# Editing a minibinder against a Hymenobacter SMI1/KNR4 family protein

The target was an SMI1/KNR4 family protein from Hymenobacter.

Target sequence: MIWHPISLEDLYDDILSAEVEMRGELERLWELVKIFPEKWQYDTYGSGEDSFWVVAVCGRRIIWYDDIEEHFCLSEYNTYGHFDKNTVHGVASGLQNNVQALLARIQFH

Starting binder: GKSKKAAILESLYNLIGKMASKLKLIIAEFQAADEGDDLEEIKEDVEIVIHQLESIKDYLEDIGVTDEKTKEDLASIEEYLEEAYALLAEAESQ

A model of the two together, with the target as the first chain:
């Protein structure tokens, strides 16, 4: 295996660091949508080996951590626990940037 | 030193309260639903609460925390899960 999945503990390091920097509407949205991280199946690569941590759920939108590219992403899903590459919105950045992207979509898109 | 597990635990206790608050809102939404309303969103929302509470419970049991607050929180989680399971079953029956 060329890479290894991020541990829950290392993921929390990233989450806690980002939380310190979120203020105002961003902080309020994050507190509303964050979850205890869960592994969801990324259907494009098959079962079992292609799962990623989902850290927030808002309606049909999720924020998840891409262990391969080492950044957070915003996506949509149809069935709880599953998502695929066709719903990736291309916001490949830090957690705060993805929360900002979610906020923008809730307000107009 | 204090482990990353301690930071996770502090976050978990806050999330338990949040899931309980979400469940209360879902129950109110279900009680307010009109005859014939599509209950899919309610079912999906309660399934998220169930999976979250089960994941938190499993983590707490796996790490073996035995202090009195954790025991109370685990008991609360089980009560919330009973309520959530009942809500899901009722929503599915309609």
């Amino acid at each position: 295996m060329i890479w290894h999945p991020i541990s829950l503990e290392d993921l929390y390091d990233d989450i806690l660091s980002a939380e310190v920097e979120m203020r105002g509407e961003l902080e309020r949205l994050w507190e509303l949508v964050k979850i205890f991280p869960e592994k969801w199946q990324y259907d494009t690569y098959g079962s079992g080996e292609d799962s990623f941590w989902v850290v927030a759920v808002c309606g049909r939108r999720i924020i998840w951590y891409d262990d391969i590219e080492e950044h957070f992403c915003l996506s949509e899903y149809n069935t709880y626990g599953h998502f695929d590459k066709n719903t990736v919105h291309g916001v490949a950045s830090g957690l705060q940037n993805n929360v900002q992207a979610l906020l923008a979509r809730i307000q107009f898109h | 030193g204090k482990s990353k597990k301690a930071a996770i635990l502090e976050s978990l206790y806050n999330l338990i309260g949040k899931m309980a608050s979400k469940l209360k809102l879902i129950i109110a939404e279900f009680q307010a639903a009109d005859e014939g309303d599509d209950l899919e969103e309610i079912k999906e929302d309660v399934e998220i609460v169930i999976h979250q509470l089960e994941s938190i419970k499993d983590y707490l049991e796996d790490i073996g925390v035995t202090d009195e607050k954790t025991k109370e929180d685990l008991a609360s989680i089980e009560e919330y899960l009973e309520e959530a399971y009942a809500l899901l079953a009722e929503a599915e029956s309609q």

All structures and outcomes here are computed predictions, and none was confirmed by experiment.

## Charged contacts and the face around target F36

The first design carried K4E/E40D/E44K/S55L. In the starting binder, K4 formed salt bridges with target D10 and D13, E44 paired with target R60, S55 lay against target F36, and E40 had no steady contact. Predicted affinity was far lower, and no reliable bound arrangement emerged. Two edits reversed charges in salt bridges, plausibly turning attraction into repulsion. The starting binder remained the current lead.

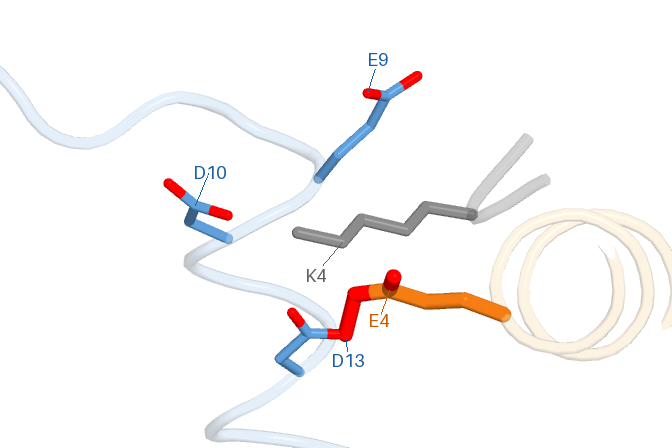
K4E beside target E9, D10 and D13, with the old side chain gray, the new one orange and target residues blue. The close-ups each come from a single predicted structure, whose polar contacts are dashed; only those that persist from model to model count as bonds in the text.

S21N/I48T/H51F/S55A changed the binder's I48 and H51, both against target Y80, along with S55 on target F36 and the non-contacting S21. This was a much poorer predicted binder. All three interface positions kept their partners, so the contacts did not explain the drop.

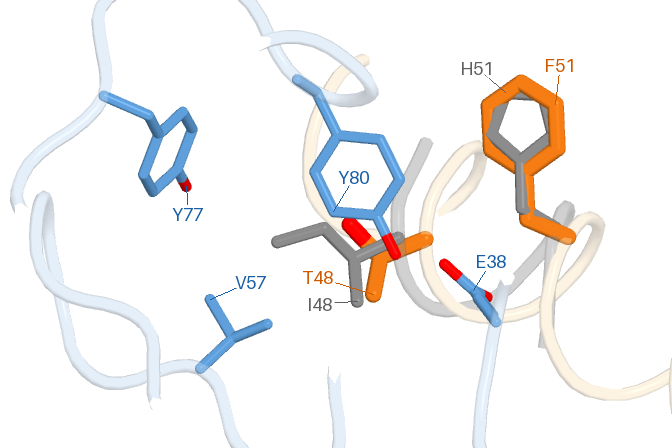
H51F and I48T with target E38, V57, Y77 and Y80.

Next came I8L/K18Q/K22Y/Q52R. Binder I8 touched target L8, E9 and Y12, K18 hydrogen-bonded to the backbone of target E31, L32 and K34, and K22 grazed target L32. Binder Q52 lay against target I35 and F36 and hydrogen-bonded with F36 and E38. The set was computed to be strongly unfavorable, and its placement was uncertain. Disturbing two hydrogen-bonding sites at once may have been responsible.

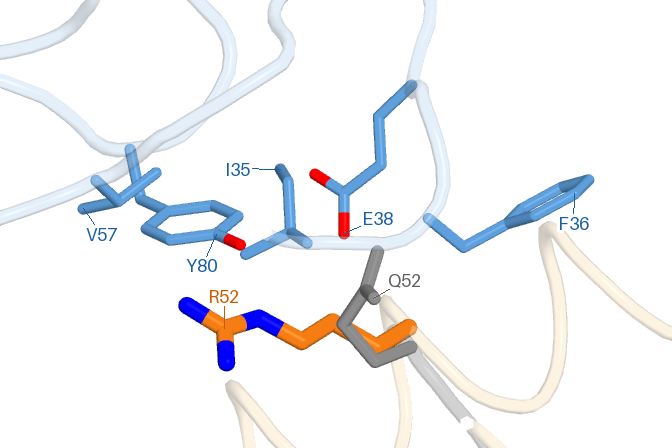
Q52R with target I35, F36, E38 and Y80.

L12F/K18N/E40R/S55N replaced two residues resting on target F36 (L12 and S55), the backbone-binding K18 and the non-contacting E40. Predicted affinity fell. Binder F12 also reached target Y12 and N55 hydrogen-bonded to target E38, but N18 kept only the bond to target E31, and binder S11 lost target Y12. The losses in the first helix may have outweighed the gains.

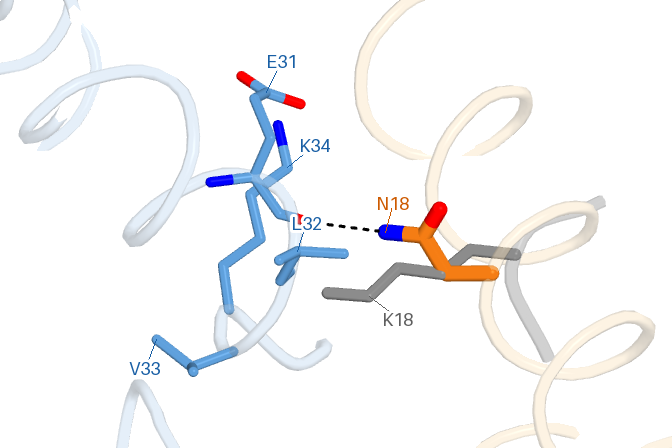
K18N with target E31, L32, V33 and K34.

In K5S/N14H/Q52L/I56F, the old K5 only brushed target E9 and N14 had no steady partner, while Q52 and I56 both met target F36. Predicted affinity dropped sharply, with no dependable model of the complex. Leucine cannot make glutamine's side-chain hydrogen bonds, and phenylalanine may have crowded target F36.

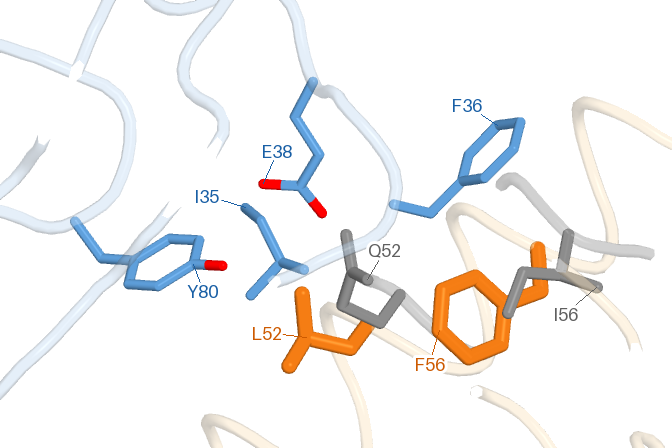
Q52L and I56F with target I35, F36, E38 and Y80.

K4E/L15F/K18F altered K4 at the target's acidic patch, L15 on target K34, I35 and F36, and K18 along the target backbone. The design was a far poorer predicted binder. Binder F15 kept the same neighbors, but F18 had no steady contact and E4 sat near the like-charged target D13. Repulsion and lost hydrogen bonds probably both contributed.

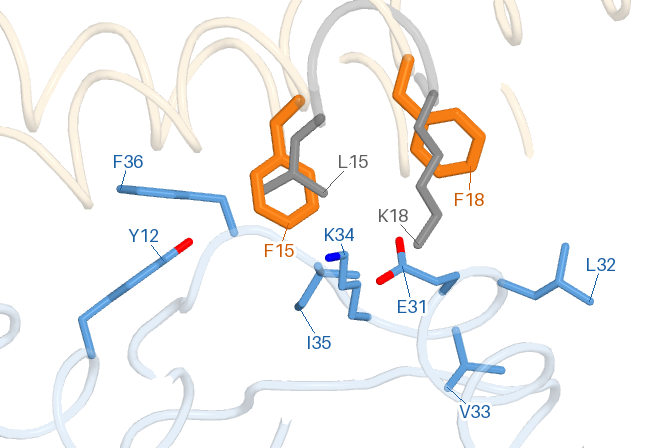
L15F and K18F with target Y12 and E31 through F36.

K4H/K18V/E44D/Q52E covered four polar contacts: K4 with target D10 and D13, K18 with the target backbone, E44 with target R60, and Q52 with target F36 and E38. It was computed to be highly unfavorable and could not be placed reliably. Among several possible causes, binder E52 would bring a negative charge near target E38 and lack glutamine's hydrogen-bond donor.

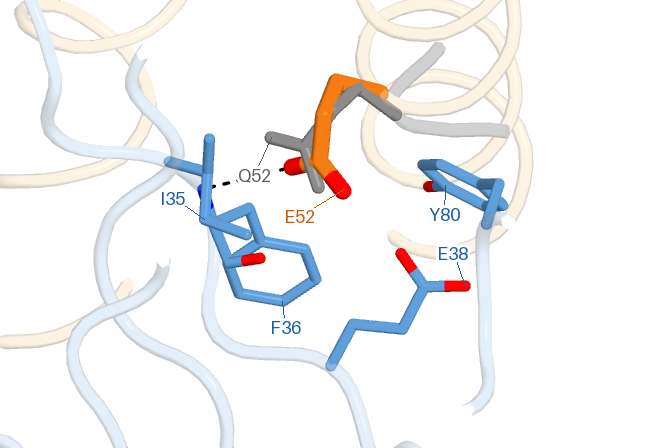
Q52E with target I35, F36, E38 and Y80.

I8W/S11Y/I56Y put aromatic rings where I8 had touched target L8, E9 and Y12, S11 had hydrogen-bonded to target Y12, and I56 had met target F36. Predicted affinity was lower. Binder Y11 spread across target Y12, I15 and K34, and Y56 stayed on target F36, but W8 kept only target Y12. Binder K18 traded target L32 for a salt bridge with E31, and K4 lost target D10, suggesting that the added bulk shifted the first helix.

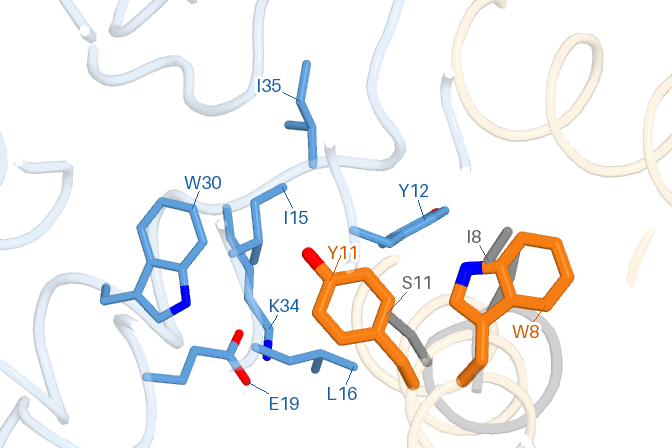
S11Y and I8W with target residues including Y12, I15, L16 and K34.

K5L/K18A/H51W/I56E followed, replacing K5 at the edge of target E9, K18 on the target backbone, H51 on target Y80 and I56 on target F36. This was a much poorer predicted binder, without a trustworthy bound position. Alanine removed the lysine's bonding group, and a carboxylate probably suited the nonpolar F36 ring poorly.

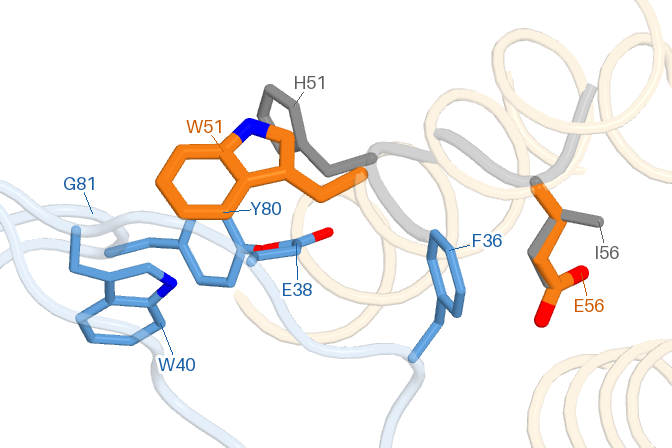
H51W and I56E, laid onto the earlier design's pose, with target F36, E38, W40, Y80 and G81.

## The target's K34–W40 stretch and Y80

L15H changed only the leucine lying against target K34, I35 and F36. Predicted affinity was higher, and this design became the current lead. Histidine kept all three contacts and added a hydrogen bond to the backbone of target F36. Binder I8 also gained target F36 and S55 gained target E38, while K18 stopped packing against target L32. A ring that can both pack and hydrogen-bond seemed to suit this stretch of accessible backbone.

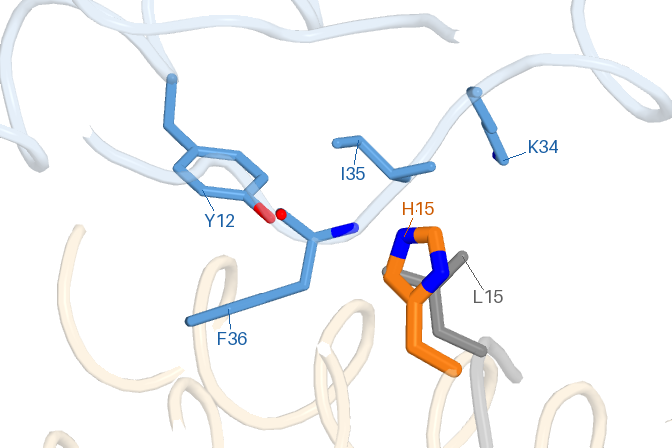
L15H with target Y12, K34, I35 and F36.

On that background, S11E/I48A/H51F replaced the serine bonded to target Y12 and both residues against target Y80. The combination was computed to be favorable and took over as the current lead. Binder E11 formed a salt bridge with target K34, A48 still touched target Y80, and F51 spread over target E38, K39, W40, Y80 and G81. Binder K18 lost two backbone bonds, and Q52 lost target I35.

The new charge pair and broader ring contact may both have helped. H51F had touched only target Y80 in the earlier design with I48T, so its fit apparently depended on its surroundings.

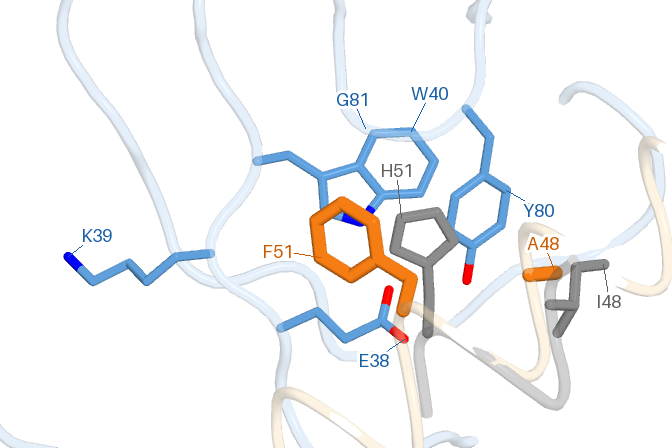
H51F and I48A with target E38, K39, W40, Y80 and G81.

## The binder's outer surface

D67S changed a loop residue with no steady target contact. Predicted affinity was essentially unchanged, and the current lead stayed. The serine made no contact either, so the lost charge probably lay too far away to matter.

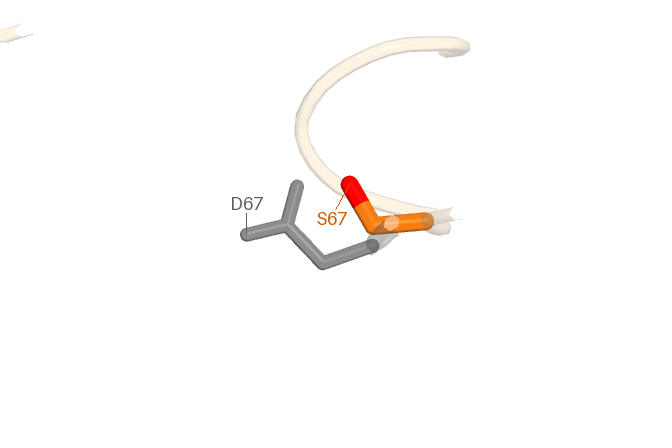
D67S, with no target residue near enough to be drawn.

A32R altered a position in the first helix that was also clear of the target. It was computed to be about neutral and was not kept. Even the long arginine found no partner on the acidic target.

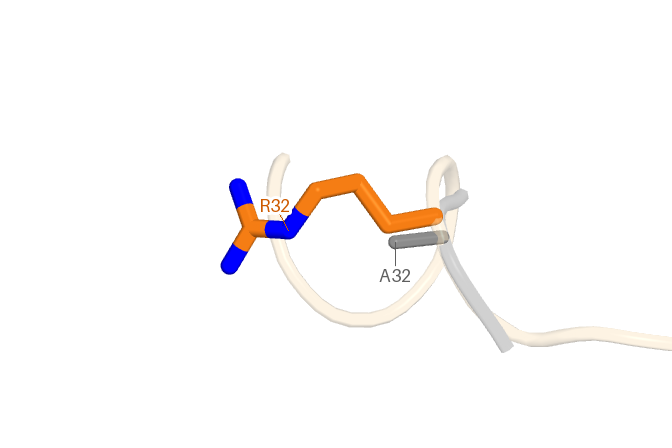
A32R, with no target residue within drawing range.

## The central interface and target D13

L12A/M19N/S55A/E78Q shortened L12, which rested on target F36, and S55, by then only skimming target F36, P37 and E38. Binder M19 and E78 had no steady contacts. The result was a better predicted binder and became the current lead.

Binder A12 still touched target F36, A55 packed against target E38, and N19 and Q78 stayed clear. Binder K4 gained a hydrogen bond to the backbone of target E9, A7 reached target L16 and Q52 regained target I35, although F51 lost target W40. Smaller side chains may have let the helices settle closer, but no edit was isolated. Since S55A and H51F had both appeared in an early unfavorable design, that loss probably came from S21N, I48T or the combination.

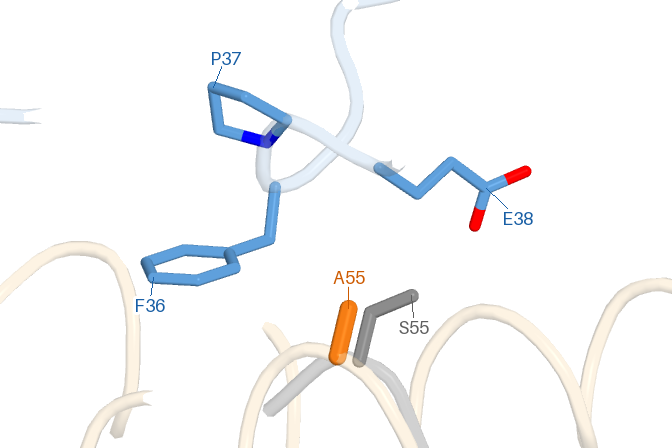
S55A with target F36, P37 and E38.

E11D/A48I/F51Y/A55T changed E11 on target Y12 and K34, A48 on target Y80, F51 on target E38, Y80 and G81, and A55 on target E38. Predicted affinity stayed about level, so the current lead was retained. Binder Y51 added target W40 and a hydrogen bond to the backbone of K39, T55 added target F36, and I48 kept target Y80. The shorter D11 hydrogen-bonded to target Y12 but lost the salt bridge. Binder H15 recovered its backbone bond, which the current lead lacked, while K4 lost its own. Gains and losses may have cancelled.

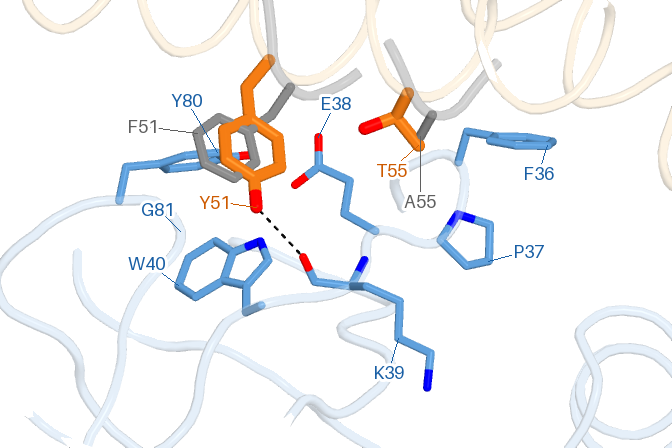
F51Y and A55T with target F36 through W40, Y80 and G81.

K4Y/H15L/A55M/Y59A replaced K4 on target E9 and D13, H15 on target K34, I35 and F36, A55 on target E38, and Y59 on target L8 and F36. The set was computed to be very unfavorable, leaving the binder's position unresolved. It removed a salt-bridging charge and an aromatic contact and reversed the favorable L15H, so the damage was probably shared.

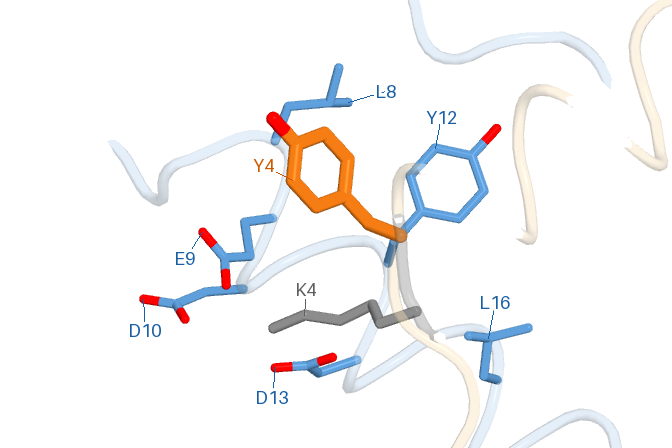
K4Y with target L8, E9, D10, Y12, D13 and L16.

K4I/K18Y/E47R/I56W again changed the lysine paired with target D13, together with I56 on target F36. Binder K18 now only grazed target E31 and K34, and E47 had no steady contact. Predicted affinity was much lower, and no convincing complex formed. Losing the charge at binder position 4 or forcing tryptophan against target F36 could each have contributed.

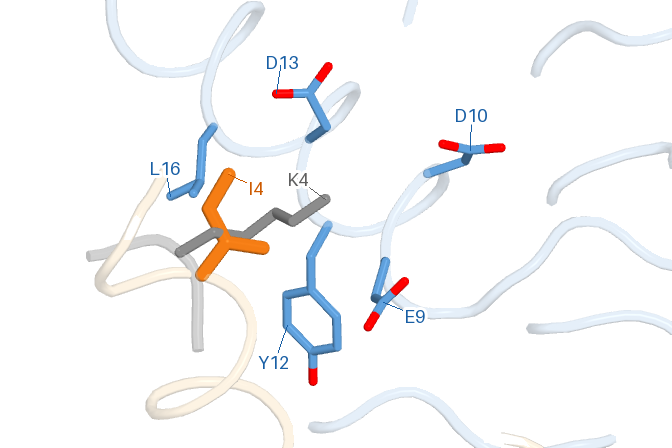
K4I with target E9, D10, Y12, D13 and L16.

Q52L alone replaced the glutamine that packed against target I35 and F36 and hydrogen-bonded to the F36 backbone and to E38. It gave a far poorer predicted binder. Leucine touched target I35 and E38 but made none of those bonds. Binder K4 also lost target E9 and A7 lost target L16, while K18 gained a bond to the backbone of target E31. The glutamine's hydrogen bonds likely anchored the interface, consistent with the large losses in every design that replaced it.

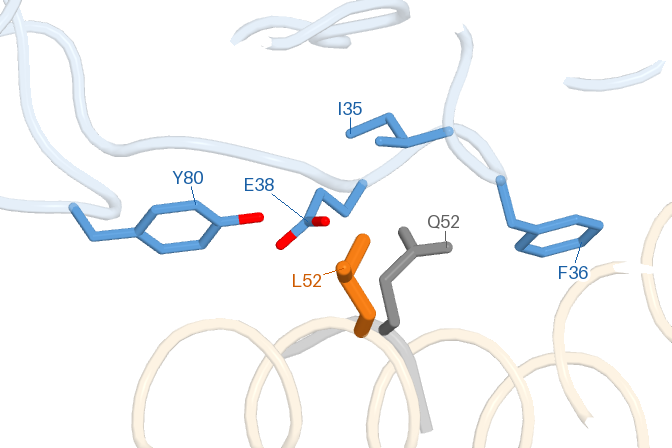
Q52L with target I35, F36, E38 and Y80.

## What the target favors

The best design carried S11E/L12A/L15H/M19N/I48A/H51F/S55A/E78Q. It had a confidently modelled interface and far higher predicted affinity than the starting binder.

Final binder: GKSKKAAILEEAYNHIGKNASKLKLIIAEFQAADEGDDLEEIKEDVEAVIFQLEAIKDYLEDIGVTDEKTKEDLASIQEYLEEAYALLAEAESQ

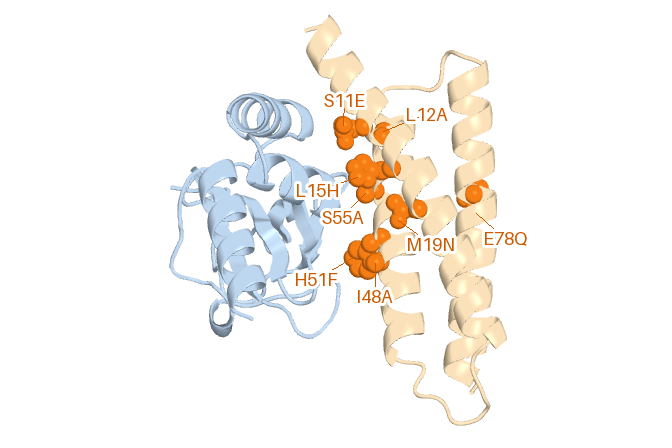
The final complex, with the target pale blue, the binder pale orange and the side chains that differ from the start shown as orange spheres.

The predictions favor a binder that surrounds target F36 with nonpolar contacts from I8, A12, I56 and Y59 while meeting the nearby backbone with polar groups. Single edits gave the firmest evidence: glutamine at binder position 52 was far better than leucine, and histidine at 15 was better than leucine, although its extra hydrogen bond did not persist in the final model.

Evidence from combined edits favors complementary charges, with binder K4 facing target D13, E11 facing target K34 and E44 facing target R60. It also favors an aromatic ring at binder position 51 against target E38, Y80 and G81, and alanine at 12, 48 and 55, though somewhat larger residues at 48 and 55 were tolerated in one combination.

The predictions argue against replacing binder Q52, removing the positive charge at 4, or putting a large ring or an acid at 56, with the last two seen only alongside other edits. Single changes away from the interface, at binder positions 32 and 67, offered no predicted gain.